Side-chain replacements in a minibinder against ATP phosphoribosyltransferase

The target is ATP phosphoribosyltransferase from Exiguobacterium, possibly a single domain of it.

Target sequence: MKVAVAKGRIEKAARQFFVERDLPVWPEKRGRELTVQAGNHEFIFVKGDDVYKYVMHGAADVGIVGGDILREKTPGVLEVVDLPFGRCRMAVCGPKVRRNGTKKLKVASKYPNIAISHFASKRQNVEVIALNGSVELAPLTGLADCIVDIVETGATLAANDLEEYETIFSINAKFITSETALAEQPDELKAWIRKLSQEENA

Starting binder sequence: MKEEMQKLVDKILNSEFKSPEEVFAITFEGIDFLDKHPEVSFEFISQLIKSKHKNIGAGMIEEVEENLTEEQKKELYELALKQ

Backbone model:
Amino acid sequence: MKVAVAKGRIEKAARQFFVERDLPVWPEKRGRELTVQAGNHEFIFVKGDDVYKYVMHGAADVGIVGGDILREKTPGVLEVVDLPFGRCRMAVCGPKVRRNGTKKLKVASKYPNIAISHFASKRQNVEVIALNGSVELAPLTGLADCIVDIVETGATLAANDLEEYETIFSINAKFITSETALAEQPDELKAWIRKLSQEENA
Amino acid sequence: MKEEMQKLVDKILNSEFKSPEEVFAITFEGIDFLDKHPEVSFEFISQLIKSKHKNIGAGMIEEVEENLTEEQKKELYELALKQ
């Protein structure tokens, strides 16, 4: 099985969870290698934004990625397990002293589709400014009035003199596959899904 | 490698940014450098956080978190709160 894994926090949490669920794993310290072989399995470590592309185009059979990416991109993949890690929240955040006045709100985000949908659901007309990263700088530079971004501990917000205004939704990691992979490897994929979907004993 | 790092740090420290576009441009230049030289990420960001460009340094932490240990990340966040 070829497995695309989001690098960073998801990778670390996924490894621990795979050990607990008696699934194939990679070395705890893999160095700079992008791929690791483990028996008849291959693990491919990529940026979270790229995981769904590997699954979608058949370069991987399954993937482990944040739900934030899937909500923003709405790719043609199957979300087959909700994983109990990678927990954070999508939120509207901004300066502690909020903007004054009646002008149209400017919202900066790495997640422009989520931001558009959120404010549309509130019937609030806003200008959404798409950014590739370091979104917390937007209010500080005057590029935007607030942001839509993921929040885990709030440490990044505090470091940038920002606060959370409201939560949009909760996020967790997802186990994804394609219809093609499910059709070609149904028994192995179902066995993985079964192990990943086991309820934890408290 | 520290010499190349310090040249870019000094470029940032000696700059006055007049627009949001300039701030984001130099921030992403720093991130690209740290992608190529991950071993200097803690020192690079620490120098910016201790400077008038604290927010540029703080804005890099999450973008290069793979380059940092959990202890290093904690130290950088604490440093930013003290500034």

All structures and binding effects described here are computed predictions, and none has been measured.

The first variant combines Phe24Glu and Tyr77Phe. Binder Phe24 nestles among target Leu131, Ser134, Leu137, Ala138 and Leu143, while binder Tyr77 lies against target Ala155, Thr156 and Ala159 and hydrogen-bonds to that threonine. If these replacements were made, binding would probably be severely compromised. No reliable binding arrangement emerges. Burying a carboxylate in a mostly nonpolar patch is a likely cause, though losing the tyrosine hydroxyl may contribute. The starting design remains the current lead.

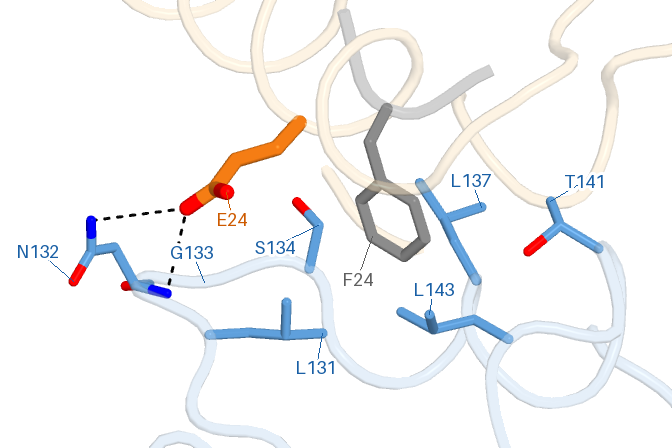
Phe24Glu near target Leu131, Leu137 and Leu143, with the old side chain gray, the new one orange and target residues blue. Each close-up shows one of several predicted models, with close polar atoms joined by dashes; the description keeps to bonds found in a majority of the models.

Pro20Val changes a helix 2 residue that rests on target Thr141 and Leu143. With it in place, predicted binding is much weaker than for the current lead. Valine touches the same partners, so contacts do not explain the loss. Proline's constrained backbone may help position the helix.

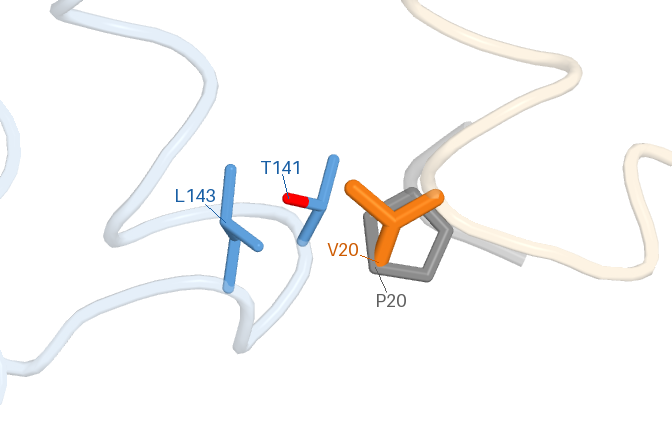
Pro20Val beside target Thr141 and Leu143.

Phe44Glu, Gly59Ile, Glu62Leu and Glu66Thr come together. In the binder, Phe44 has no consistent target partner, Gly59 forms a backbone hydrogen bond to target Ser134, Glu62 hydrogen-bonds to target Thr156, and Glu66 grazes target Lys7 and Gly8. Carrying these replacements, the modelled complex appears far less stable than the current lead. The binder's placement becomes uncertain. Crowding at position 59 or a charge disturbing helix 3 could be responsible.

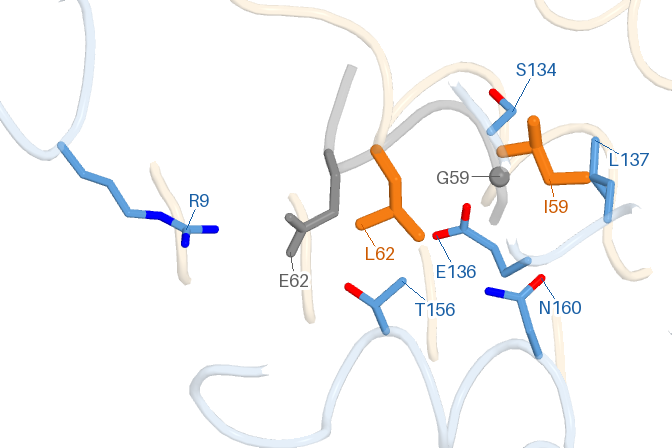
Glu62Leu and Gly59Ile, overlaid on the earlier design's pose, near target Ser134, Glu136, Leu137 and Thr156.

Phe24Arg and Lys73Arg alter the ring in the target's leucine-rich patch and a binder lysine near the like-charged target Arg9. If both were made, binding would probably be greatly weakened. The prediction settles on no clear complex. As with glutamate, a charge at position 24 likely suits the nonpolar surroundings poorly, and position 73 remains positive.

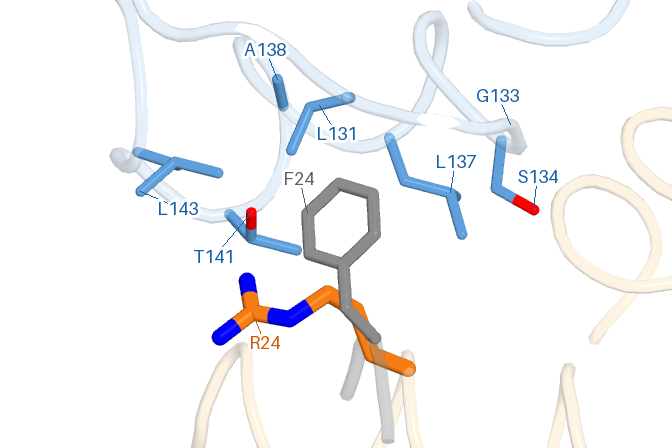
Phe24Arg among target Leu131, Ser134, Leu137, Ala138 and Leu143.

Lys54Arg changes a helix 4 residue that forms a salt bridge with target Asp161. With it in place, predicted binding is about the same as for the current lead. Arginine keeps the bridge and adds a hydrogen bond to the backbone of target Ala159, which may do little more than replace a bond to water. The replacement is not kept.

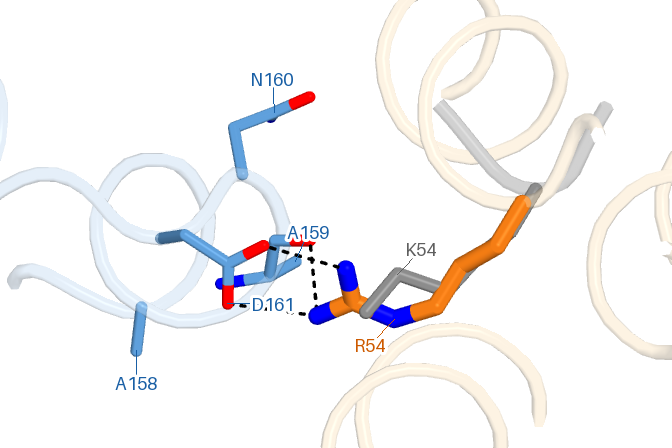
Lys54Arg near target Ala159 and Asp161.

The next variant has Phe24Gln, Thr27Tyr, Glu63Gln and Tyr77Thr. Binder Phe24 and Thr27 both contact target Leu137, binder Glu63 hydrogen-bonds to the backbone of target Ser134, and binder Tyr77 bonds to target Thr156. Carrying this set, the computed complex appears much less stable than the current lead. No dependable contacts can be assigned. Losing the aromatic rings at positions 24 and 77 plausibly matters, but the individual effects cannot be separated.

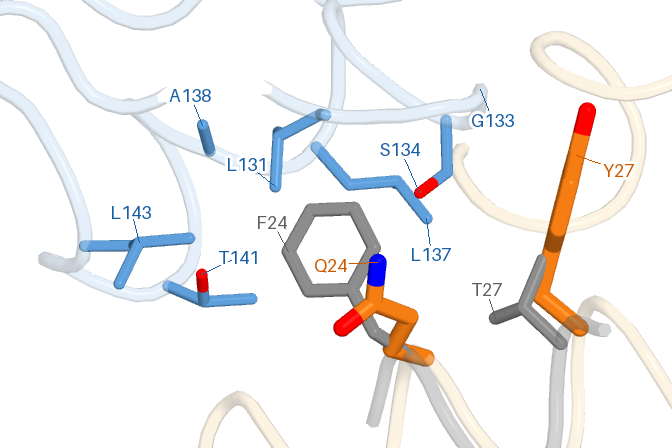
Phe24Gln and Thr27Tyr near target Leu131, Ser134, Leu137 and Leu143.

Thr27Trp alone replaces the helix 2 threonine lying against target Leu137. If it were made, binding would probably suffer badly. The binder no longer finds a well-defined position. Although tryptophan is hydrophobic enough for a leucine neighbour, the space probably admits only a small side chain, which also fits the tyrosine variant.

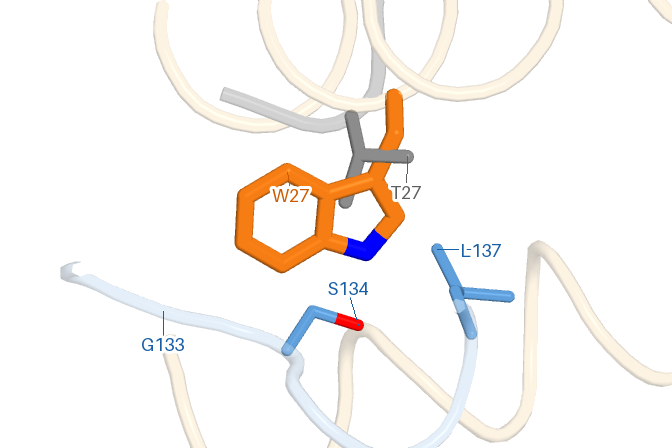
Thr27Trp beside target Gly133, Ser134 and Leu137.

Gly59Ala adds a methyl group in helix 4, where glycine makes a backbone hydrogen bond to target Ser134. With it in place, predicted binding is stronger than for the current lead. Alanine now rests against target Leu137, although binder Glu65 loses its salt bridge to target Arg9. The methyl likely fills a small nonpolar gap, and alanine also favors a helix more than glycine does. This variant becomes the current lead.

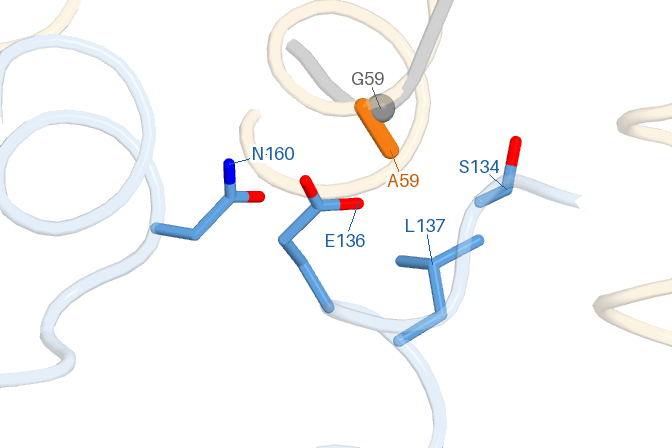
Gly59Ala near target Ser134, Glu136 and Leu137.

Leu13Asn affects a helix 1 residue with no lasting target contact. Carrying it, the modelled complex appears about as stable as the current lead. Asparagine also stays clear of the target, which probably explains the indifference. Leucine is retained.

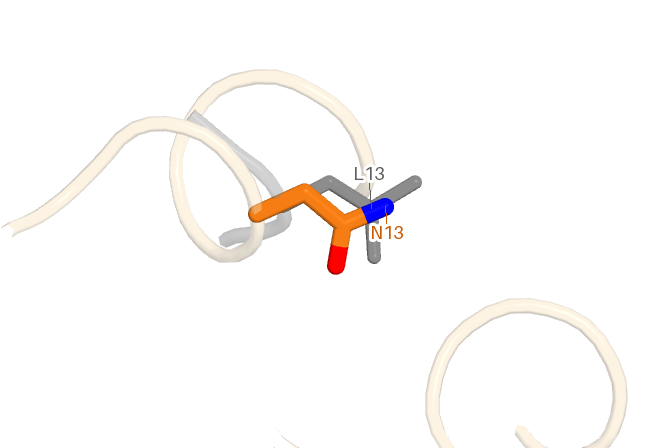
Leu13Asn, with no target residue near enough to draw.

Pro20Gln, Asn55Ile, Ala58Thr and Glu62Asn replace residues touching, respectively, target Thr141 and Leu143, Leu140, Ala159, and Thr156. If all were made, binding would probably be strongly compromised. Binder Ile55 additionally reaches target Leu137, and binder Thr58 hydrogen-bonds to target Asn160. However, binder Lys54 loses its salt bridge, and binder Phe24 and Tyr77 slip from target Ser134 and Ala159. The new contacts may come at the expense of overall fit, and removing Pro20 is already suspect.

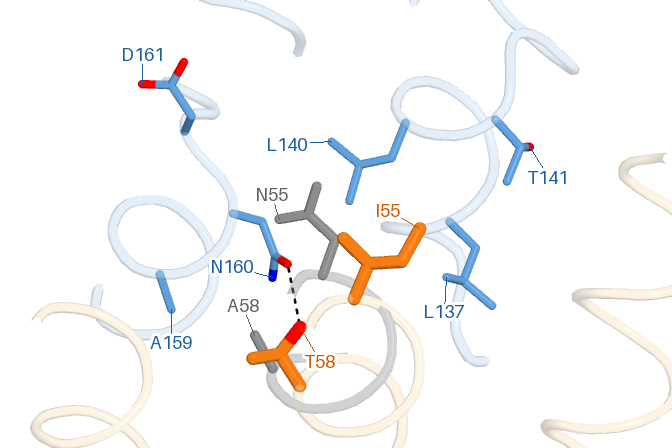
Asn55Ile and Ala58Thr near target Leu137, Leu140, Ala159 and Asn160.

Pro20Glu and Phe28Asp change helix 2, where the proline meets target Thr141 and Leu143 and the phenylalanine covers target Gly133. With both in place, binding is expected to be weaker than for the current lead. Glutamate keeps the proline's partners, but aspartate disengages, and binder Glu62 approaches the like-charged target Asp149. Lost ring packing, lost rigidity and repulsion may all contribute.

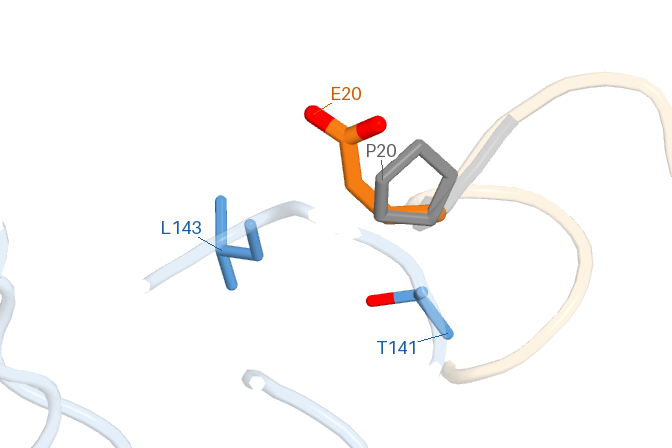
Pro20Glu next to target Thr141 and Leu143.

Asn55Tyr and Ala80Ile enlarge residues that contact target Leu140 and Ala159, respectively. Carrying them, the predicted complex appears less stable than the current lead. Both keep those partners, and the tyrosine also reaches target Ala159 and Asn160 and hydrogen-bonds to target Asp161. Meanwhile binder Lys54 loses its bridge to that aspartate, and binder Phe24 and Ala58 lose some packing. The added bulk seems to displace existing interactions.

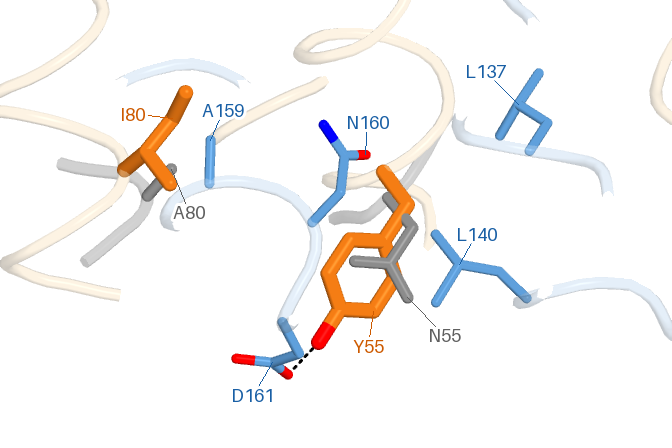
Asn55Tyr and Ala80Ile near target Leu140, Ala159, Asn160 and Asp161.

Val9Ile accompanies Glu62Asp. Binder Val9 lies off the interface in helix 1, while binder Glu62 hydrogen-bonds to target Thr156 close to the negative target Glu136. If the pair were introduced, binding would probably be improved. Aspartate retains both the hydrogen bond and the like-charged neighbour, isoleucine makes no regular target contact, and binder Ala58 and Tyr77 ease away from target Ala159. These contacts do not explain the gain. Both replacements enter the current lead.

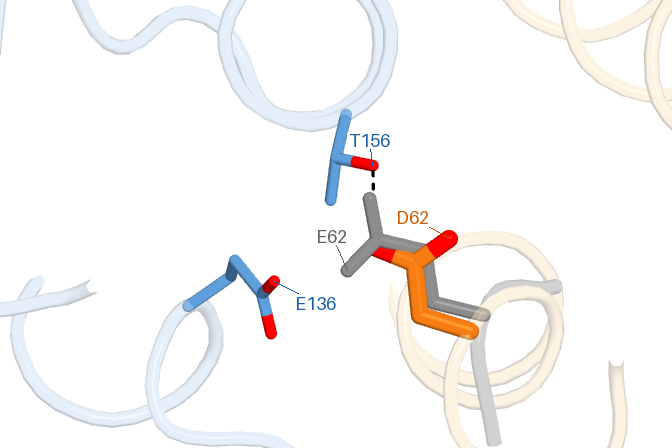
Glu62Asp with target Glu136 and Thr156.

Val23Ile, Ile56Tyr, Ala58Ile and Leu81Glu follow. Binder Val23 and Leu81 sit against target Thr141 and Ala158, respectively, while binder Ile56 skims target Leu137 and binder Ala58 skims target Ala159 and Asn160. With these replacements in place, predicted binding is far weaker than for the current lead. The docking is unresolved, so crowding from the larger side chains is only a possible explanation.

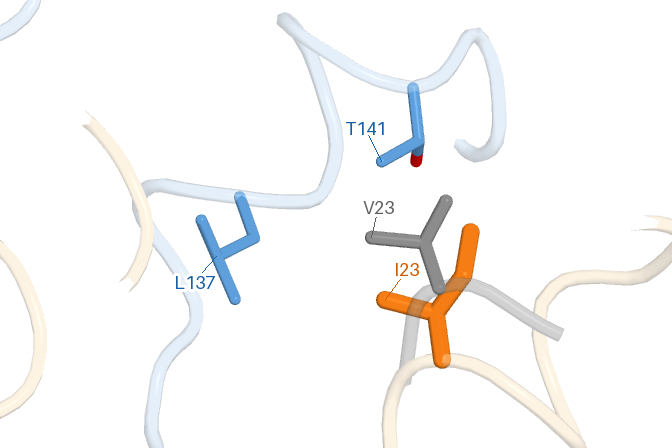
Val23Ile near target Leu137 and Thr141.

Ile31Leu and Ala58Tyr alter residues in light contact with the target, the first at Ser134 and the second at Ala159 and Asn160. Carrying both, the modelled complex appears much less stable than the current lead. Leucine remains marginal, while tyrosine presses against target Ala159 and Asn160. Binder Phe24 loses target Ser134, and binder Ala80 and Leu81 lose their packing, suggesting that the new ring pushes helix 5 away from the target.

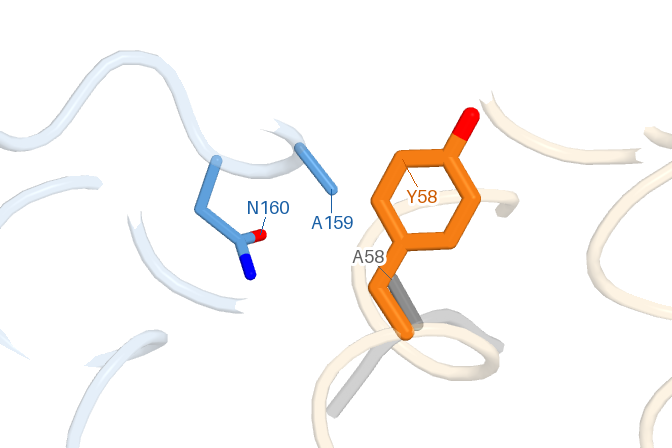
Ala58Tyr beside target Ala159 and Asn160.

Another variant joins Ala58Leu, Glu66Trp, Lys73Met and Ala80Gly. Binder Ala58 brushes target Ala159, on which binder Ala80 rests; binder Glu66 just reaches target Lys7, and binder Lys73 lies near target Arg9. If these were made, binding would probably be strengthened. Leucine settles against target Ala159 as glycine relinquishes it, tryptophan lies along target Lys7 and Lys47, and binder Asp35 gains a salt bridge to target Lys47. Methionine has no persistent partner but removes a like-charge pairing. Aromatic rings suit lysine's long chain and positive tip, so the tryptophan may help, though no replacement is isolated. All four join the current lead.

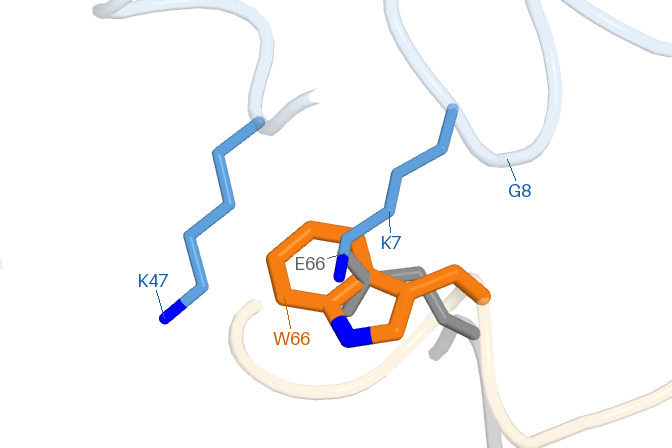
Glu66Trp near target Lys7, Gly8 and Lys47.

Phe24Ala, Ile56Val, Asp62Tyr and Glu65Asp are combined. Binder Phe24 fills the nonpolar patch, binder Ile56 and Asp62 lightly touch target Leu137 and Thr156, and binder Glu65 again forms a salt bridge with target Arg9, also bonding to its backbone. With this set in place, computed binding is much weaker than for the current lead. No convincing bound arrangement remains. Emptying the patch is a likely cause, and the shorter Asp65 may struggle to reach the arginine.

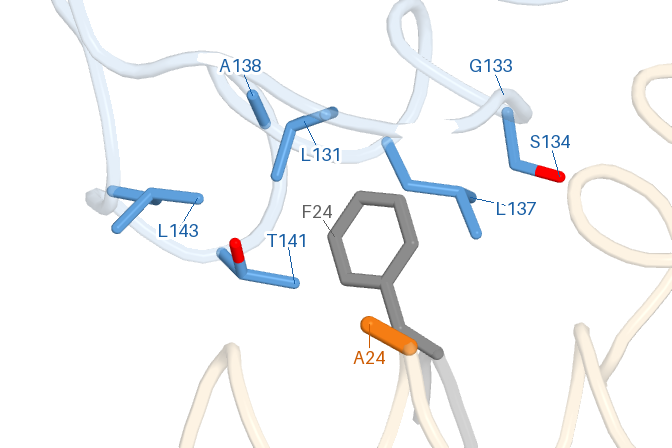
Phe24Ala among target Leu131, Leu137, Ala138 and Leu143.

Thr27Tyr, Pro38Tyr, Ala59Ser and Trp66Asp come next. Binder Thr27 and Ala59 both meet target Leu137, the binder's loop residue Pro38 touches target Arg32, and binder Trp66 covers target Lys7 and Lys47. Carrying these replacements, the predicted complex appears far less stable than the current lead. Its geometry is too uncertain to interpret. A large ring at position 27 is again suspect, while serine adds polarity beside a leucine and aspartate removes the aromatic surface at position 66.

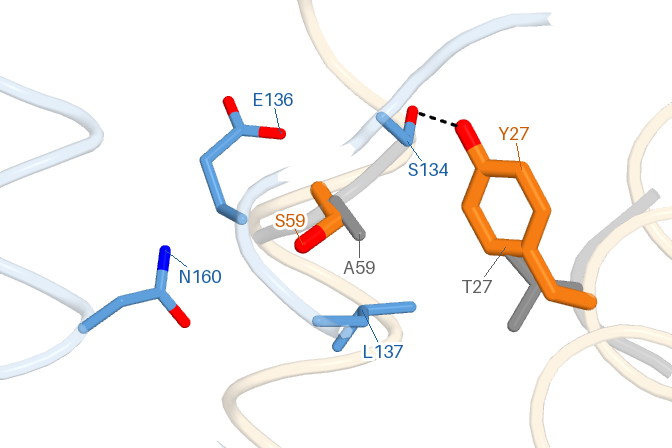
Ala59Ser and Thr27Tyr near target Ser134, Glu136 and Leu137.

The best design overall carries Val9Ile, Ala58Leu, Gly59Ala, Glu62Asp, Glu66Trp, Lys73Met and Ala80Gly, and is predicted to bind far better than the starting binder.

Final binder sequence: MKEEMQKLIDKILNSEFKSPEEVFAITFEGIDFLDKHPEVSFEFISQLIKSKHKNIGLAMIDEVEWNLTEEQMKELYELGLKQ

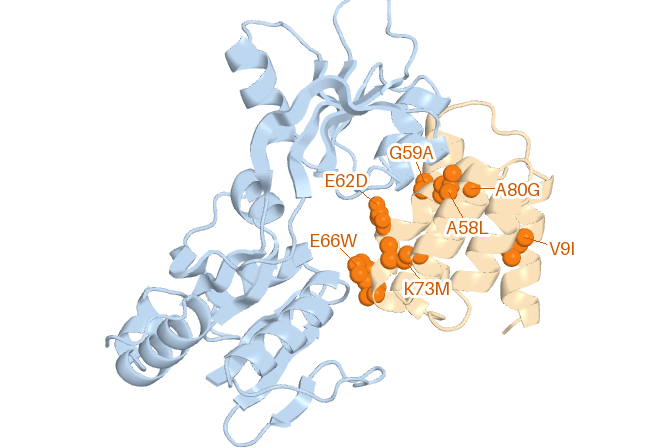
The whole final complex, with the target pale blue, the binder pale orange and side chains that differ from the start as orange spheres.

The predictions favor a binder that closely covers the target's nonpolar surface around Leu131, Leu137, Ala138 and Leu143. Binder Phe24 supplies the central ring, flanked by Pro20, Val23, a compact Thr27 and Phe28. On helix 4, alanine is preferred to glycine at position 59, the only gain traced to a single replacement. Binder Asn55 meets target Leu140, and binder Glu63 hydrogen-bonds to the backbone of target Ser134.

Around this centre, the favored design places binder Leu58 against target Ala159, Tyr77 against target Thr156, and Trp66 along target Lys7 and Lys47. The acidic binder residues Asp35 and Glu65 pair with target Lys47 and Arg9, while position 62 holds a short aspartate and position 73 is neutral. Support for these choices comes from modelled contacts and combined replacements, so it is less direct.

The predictions argue against replacing Pro20 or putting a large aromatic residue at position 27. With less certainty, they disfavor charged, polar or small residues at position 24 and tyrosine at positions 55 or 58. They favor filling small gaps while preserving the central fit, since a bulky side chain that gains contacts of its own can cost more elsewhere.